# Fitting a minibinder to a Bacillus acetyltransferase

The surface this binder covers on the Bacillus amino-acid N-acetyltransferase is formed mainly by two helices and their adjoining loops, with nonpolar side chains lying beside charged ones. The binder is an 85-residue protein with three helices.

Target sequence: MGYKSRLATKEDVGFLKLFLENAELSTEGVDQLFEYFILLENDQKEWVACLGIEPLGTVGLMRSFVVLPKVEEEGIFLLFEKMLQLAQEKKVNQILLATNRMSSIPFLSALGFTAVEKEDLPNELSQSAHGKQLLQTQNVTFMRR

Starting binder: QEEEEDEEDIEELEELAEEIVELAEKMAKAEDEEEQKKIIKKLAKAIKKYVSIAKKGGSPKYYKKLIRFLLRFFKKEDKKKIFFQ

Predicted starting complex, target first:
Amino acid sequence: MGYKSRLATKEDVGFLKLFLENAELSTEGVDQLFEYFILLENDQKEWVACLGIEPLGTVGLMRSFVVLPKVEEEGIFLLFEKMLQLAQEKKVNQILLATNRMSSIPFLSALGFTAVEKEDLPNELSQSAHGKQLLQTQNVTFMRR
Amino acid sequence: QEEEEDEEDIEELEELAEEIVELAEKMAKAEDEEEQKKIIKKLAKAIKKYVSIAKKGGSPKYYKKLIRFLLRFFKKEDKKKIFFQ
């Protein structure tokens, strides 16, 4: 199956919010950050994954990594490589994320992330509404790269 | 000498791959959350070692093989895969 990645546009915001809501994820900040969301489309132009980032100075809060079950590793590499390029362009030198799925931790570890305790998180995380929301969420694991 | 280092790295990668598969299978069978957490810590450590060696050798083959395994092994759910919030 072939994949193409692209940045979301203002016209995508409505569908992006629905895509995230269907995955039970926050849509906080999407109206302002849509250009920092990468969409993965199959060859029928259906959305099969997304990944966003919120630049907070030199800290980047990666967020909203949703992958539908049929996506193969080729799509994951395309999406993640595109996001790393964007992060570098925005002068991000530390990437954070939060996951509520223990089964994702081995995969995220292979992508270079390491678990980090809340006490060790950078202060930048509290500079955004989404970051503040994550800090108040129970049963999440924070990881950094 | 360089061939010996490459061969030793490949052997270590194969040993780590066997450990990673075994730990992943244990995690899939674990029903207790505390047991799962212990297995995940061991699995993350083995994965980090594997990735370190795979990148030292400069071979994308072994790294891609690991990612493919992890993605396919944990794909058994009918719901969307959500890696992080």

Every structure and outcome here is predicted by computation, and none has been checked by experiment. Each variant makes a few swaps in the binder and is compared with the reference, the best design so far, which is initially the starting binder.

## Variant 1

Q: Binder E33 touches target M102, L43 rests on target P106, and K80 lies against target N22, A23 and L68. How do E33Q, L43F and K80L affect the bound state?

A: It is predicted to be greatly destabilised. F43 still meets P106, but Q33 only grazes M102, and L80 keeps just L68. Lost contact or the extra bulk at 43 could be responsible.

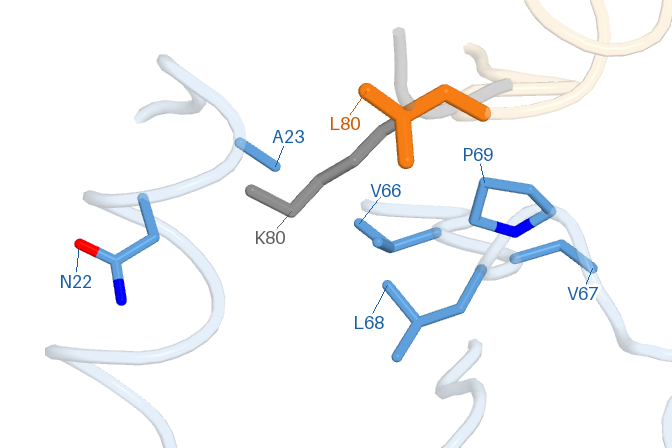
K80L, with the old side chain gray, the new one orange, and target residues including N22, A23 and L68 blue. The close-ups each come from a single predicted structure, whose polar contacts are dashed; a bond that most other predictions lack is treated as absent in the text.

## Variant 2

Q: Binder F74 touches target P106, while F83 contacts target F65, V67, S104 and F107 and makes backbone hydrogen bonds. True or false: F74M with F83A changes binding very little.

A: False; predicted binding improves, and this becomes the reference. M74 lies against target S103, S104 and F107, while A83 touches only target L25. Flexible methionine may fill space vacated by the ring at 83, though neither swap is tested alone.

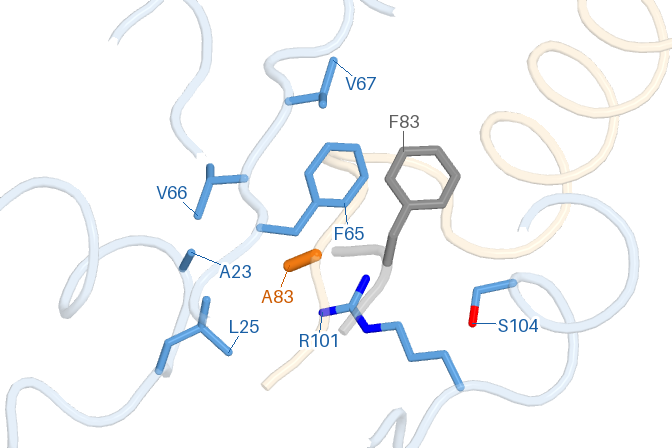
F83A beside target L25, F65, V67 and S104.

## Variant 3

Q: Binder M74 meets target S103, S104 and F107. Binder K81 touches target A23 and L68 and hydrogen-bonds to N22 and R101. Plainly, do M74L and K81F help or harm?

A: Neither, really, in the prediction, so the reference stands. L74 keeps the same partners, suggesting that another aliphatic side chain can serve. F81 loses the hydrogen bonds but adds target V66, perhaps an even trade.

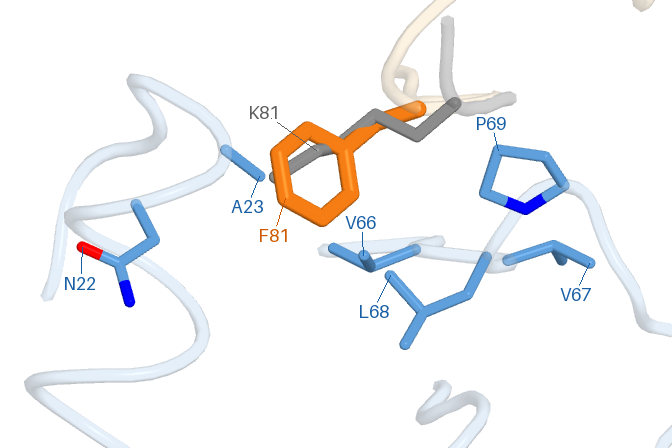
K81F near target N22, A23, V66 and L68.

## Variant 4

Q: Binder L70 sits on target P106 and F107, and I82 touches target F65 and pairs with the V67 backbone. Does the L70Y, I82W variant hold on more tightly?

A: Seemingly not; its predicted grip loosens greatly. The binder cannot be placed reliably, so its contacts are unknown. Either large ring might crowd a space that suits a smaller side chain.

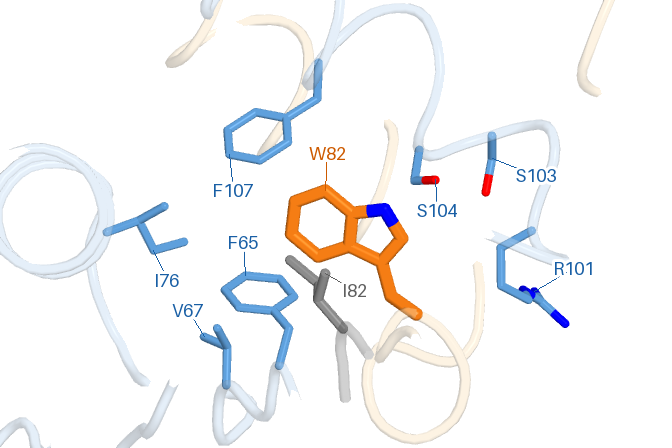
I82W with target F65, V67 and F107.

## Variant 5

Q: Binder K80 grazes target P69, while F84 nestles among target M62, F65, L97, T99 and L108. Do K80W and F84I help or hurt?

A: Neither, as modelled. W80 rests on P69, and I84 retains most of the ring's nonpolar neighbours. Position 84 apparently does not need to be aromatic, but neither swap is kept.

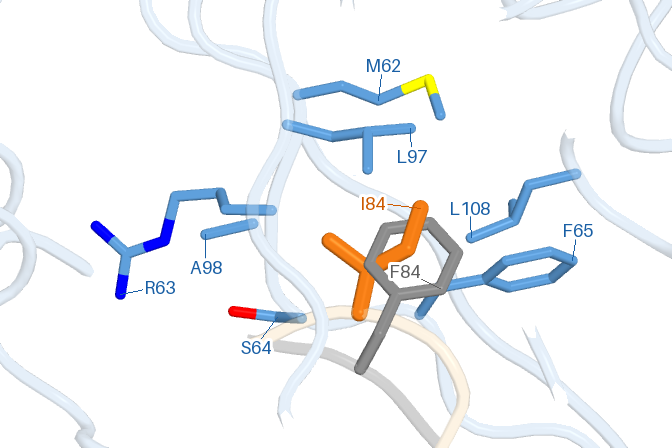
F84I among target M62, F65, L97 and L108.

## Variant 6

Q: Binder K37 brushes target M102, and I67 leans on target F77. What is the likely effect of K37H and I67R?

A: A large predicted loss in binding. Both new residues touch those same partners, but binder V51 loses target A110 and binder K64 loses F77. Placing a charge in the nonpolar surroundings of 67 is a plausible cause, although H37 may contribute.

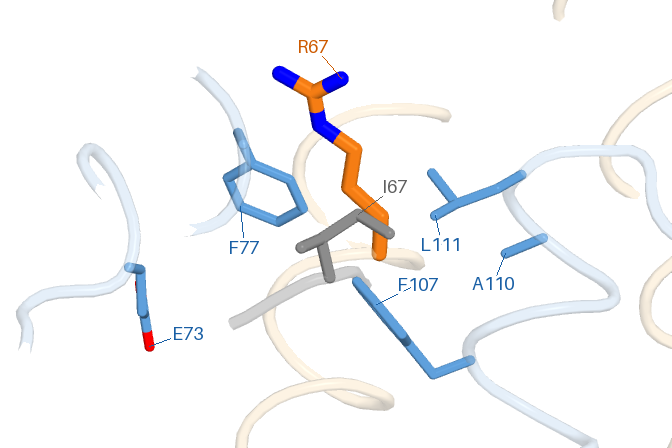
I67R beside target E73, F77, F107 and A110.

## Variant 7

Q: Binder E33 contacts target M102, and F84 occupies the hollow around target F65 and L97. What do E33N and F84Y do to the bound state?

A: It is essentially unaltered in the model. N33 scarcely reaches M102. Y84 keeps its backbone hydrogen bonds but otherwise rests only against F65, which suggests that filling this hollow matters little.

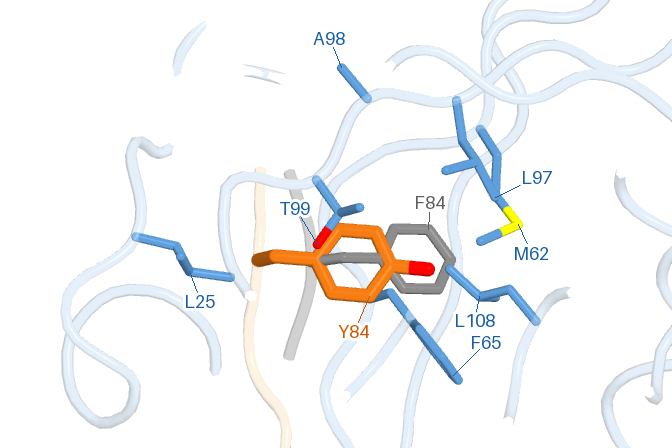
F84Y near target M62, F65 and L97.

## Variant 8

Q: Binder K48 hydrogen-bonds to target T114 and the F113 backbone, R68 forms a salt bridge with target E73, and binder F73 touches target S103. True or false: K48Y, R68L and F73M change binding very little.

A: False; predicted binding deteriorates. Y48 and L68 still touch the target, but the hydrogen bonds and salt bridge are gone, and M73 finds no lasting partner. Simple contact probably cannot replace those polar links, though the swaps' effects cannot be separated.

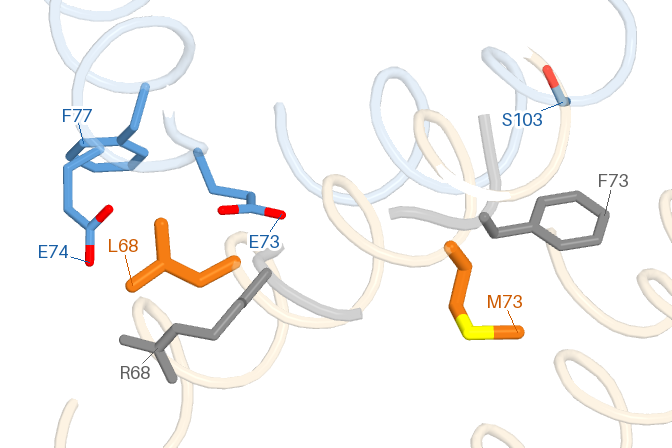
R68L and F73M with target E73, E74, F77 and S103.

## Variant 9

Q: Binder L70 covers target P106 and F107, while K81 engages target N22, A23, L68 and R101. In plain terms, do L70Y and K81H help or harm?

A: They harm predicted binding severely, and no trustworthy arrangement of the complex emerges. L70Y is shared with variant 4, making tyrosine the leading suspect, although it has a companion swap each time.

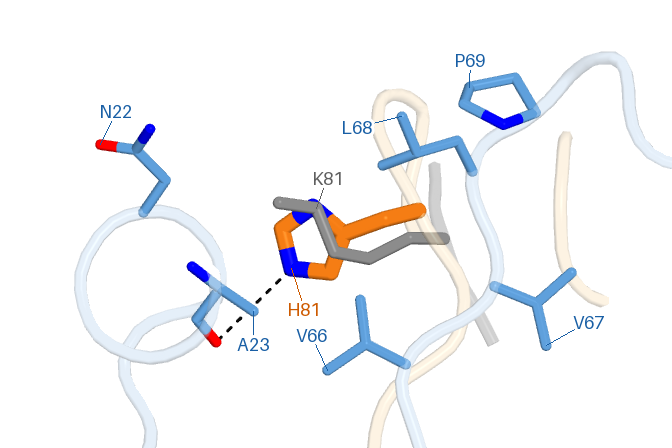
K81H beside target N22, A23 and L68.

## Variant 10

Q: Binder L70 meets target P106 and F107, K75 hydrogen-bonds to the target backbone at P69 and V71, and Q85 pairs with target S64 and A98. Do L70A, K75M and Q85N tighten the hold?

A: Seemingly not; the modelled grip is far looser. N85 preserves its contacts. A70 reaches the same partners with much less side chain, and M75 exchanges its hydrogen bonds for contact with target V67. The loss probably comes from 70, 75 or both.

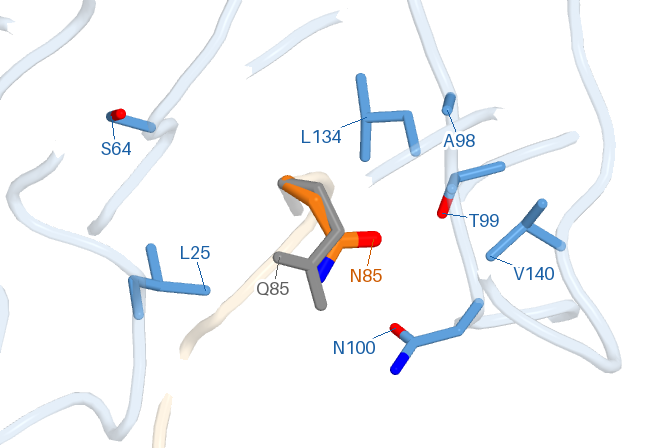
Q85N near target S64, A98 and L134.

## Variant 11

Q: Binder V51 touches target A110, K80 skims target P69, and Q85 lies by target S64, A98, H130 and L134. Do V51Q, K80V and Q85Y help or hurt?

A: They hurt greatly in the prediction. There is no dependable bound structure, so contacts cannot explain why. A longer, polar side chain at 51 might fit poorly against A110.

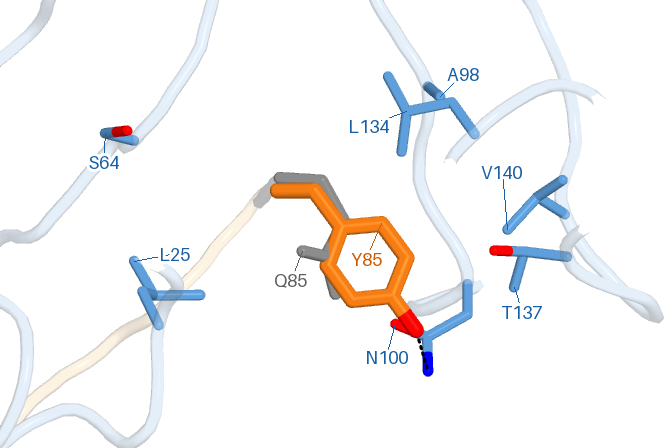
Q85Y with target S64, A98 and L134.

## Variant 12

Q: Binder Y63 touches target F77 and hydrogen-bonds to the A110 backbone. Binder D78 forms a salt bridge with target R101 and a hydrogen bond with S103, while K80 grazes target P69. What is the likely effect of Y63V, D78H and K80I?

A: A loss in binding is expected. V63 keeps only F77, H78 turns to target E24, and I80 gains target A23, V66 and L68. The added contacts apparently fail to repay the lost polar bonds.

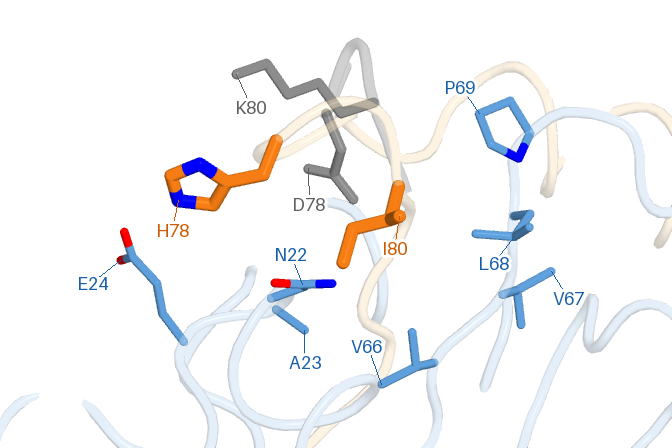
K80I and D78H near target A23, E24, V66 and L68.

## Variant 13

Q: Binder M27 touches target M102, K75 bonds to the target backbone at P69 and V71, and I82 meets target F65 and V67. How would you characterise the impact of M27Y, K75R and I82R?

A: The bound state is predicted to be stabilised, and this becomes the reference. R75 adds a hydrogen bond to the target L68 backbone. Y27 only brushes the target, and R82 and the binder's tip lose their stable contacts. Arginine's several hydrogen-bond donors may suit the loop's carbonyls, but R75 cannot be credited alone.

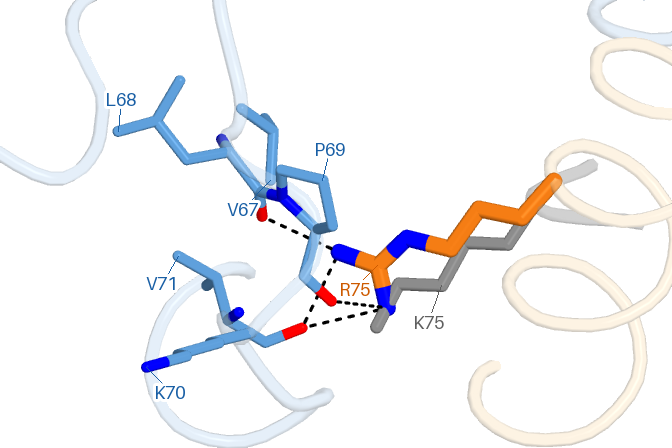
K75R beside target L68, P69 and V71.

## Variant 14

Q: Binder I67 now touches target E73, F77 and A110, while Q85 has no regular partner. True or false: I67L and Q85V change binding very little.

A: True, as computed. The binder shifts, L67 meets target F77, F107 and A110, and V85 reaches target A98, H130 and L134. Leucine presumably preserves the nonpolar fit at 67.

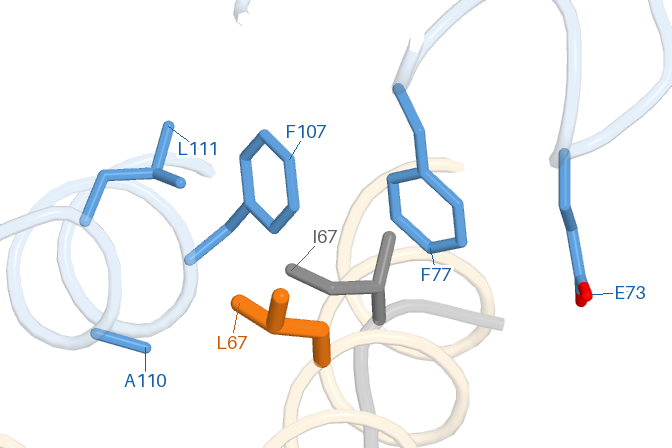
I67L among target E73, F77, F107 and A110.

## Variant 15

Q: Binder K64 touches target F77 and forms a salt bridge with E74, whereas binder K79 and Q85 make no lasting contact. Plainly, do K64M, K79P and Q85V help or harm?

A: Neither, really; predicted binding is similar. In a shifted pose, M64 keeps F77, P79 stays free and V85 touches target L134. The salt bridge to E74 seems dispensable here.

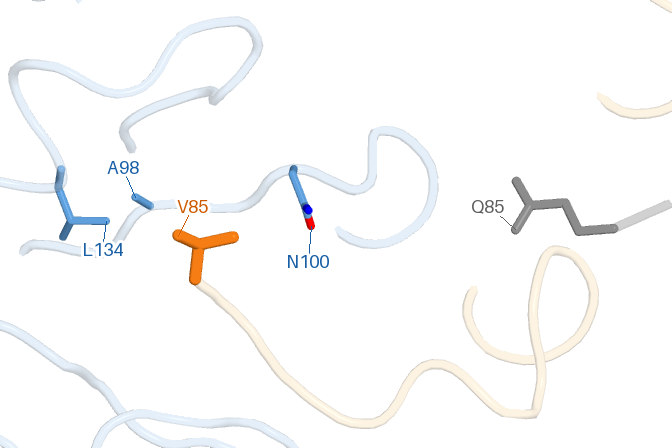
Q85V near target A98, N100 and L134, with the old binder laid onto the new pose.

## Variant 16

Q: Binder L70 rests on target P106 and F107, and K81 sits near the similarly charged target R101. Does the L70N, K81G variant hold on more tightly?

A: Seemingly not; its computed grip weakens sharply. G81 gains a backbone bond to target V67, but the binder shifts and its Q36 and I40 leave target M102. N70 still faces P106 and F107, where burying a polar amide is probably costly.

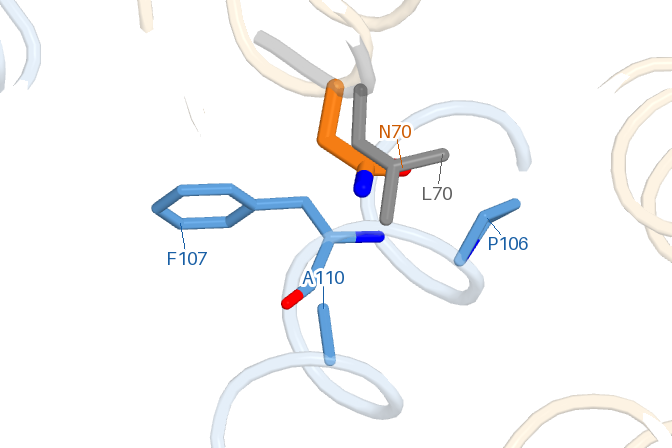
L70N against target P106, F107 and A110.

## Variant 17

Q: Neither binder K79 nor F84 consistently touches the target in this reference. Do K79P and F84I help or hurt?

A: Neither, by prediction. P79 remains unengaged, while I84 contacts target F65, L97 and L108. Extra contacts at the binder's tip again seem to add little.

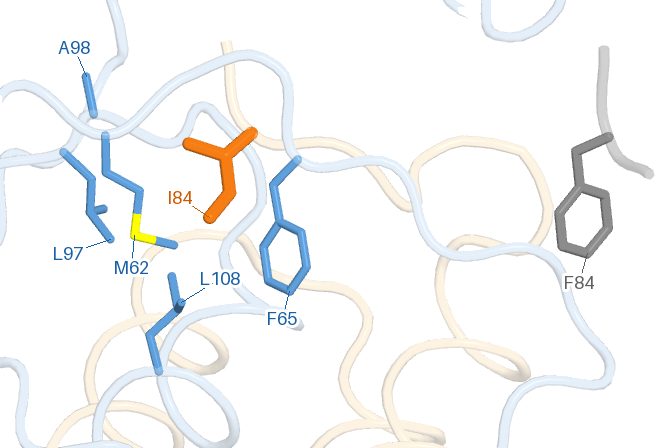
F84I near target F65, L97 and L108, with the old binder laid onto the new pose.

## Variant 18

Q: Binder E33 lightly touches target M102, and I67 meets target E73, F77 and A110. What is the likely effect of E33R and I67L?

A: Likely no real change in predicted binding. R33 lies on M102 and hydrogen-bonds to target N139, while L67 again exchanges E73 for target F107. A bond at the interface's edge may gain little over one to water.

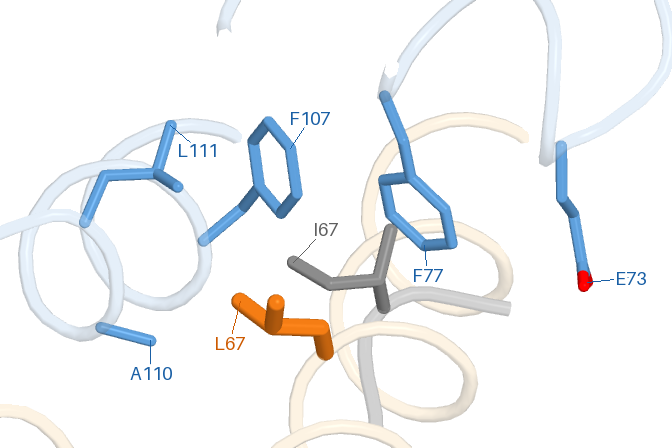
I67L beside target F77, F107 and A110.

## What the target wants

The best design is variant 13, which carries M27Y, F74M, K75R, I82R and F83A. It is predicted to bind far better than the start, and its interface is modelled with confidence.

Final binder: QEEEEDEEDIEELEELAEEIVELAEKYAKAEDEEEQKKIIKKLAKAIKKYVSIAKKGGSPKYYKKLIRFLLRFMRKEDKKKRAFQ

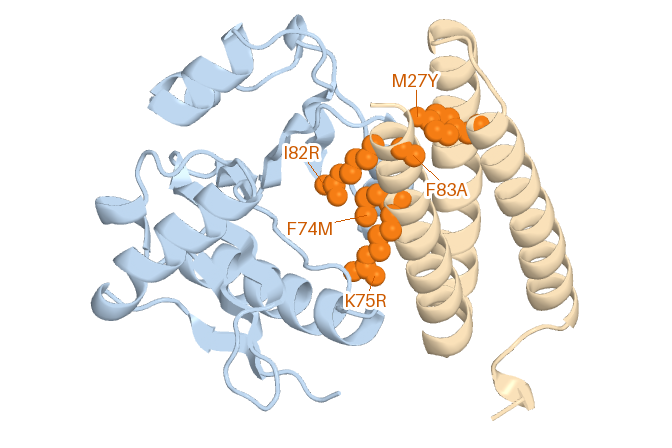
The final complex, with the target pale blue, the binder pale orange and side chains that differ from the start as orange spheres.

The predictions favor a nonpolar core over target P106, F107, A110 and F77, supplied by binder I40, L43, I47, V51, I67, L70 and L71. Leucine looks best at 70: every variant with tyrosine, alanine or asparagine there fares far worse, though always alongside other swaps. Position 67 accepts isoleucine or leucine, and 74 accepts methionine or leucine.

Around that core, they favor side chains that hydrogen-bond to the target backbone, namely binder K48, Y63 and R75, together with the salt bridge from binder R68 to target E73. Binder positions 33, 64, 79, 84 and 85 tolerate some change with no evident reward. The predictions argue against putting charge or polar groups in the core, changing the size of residue 70, or trading those polar anchors for simple nonpolar contact.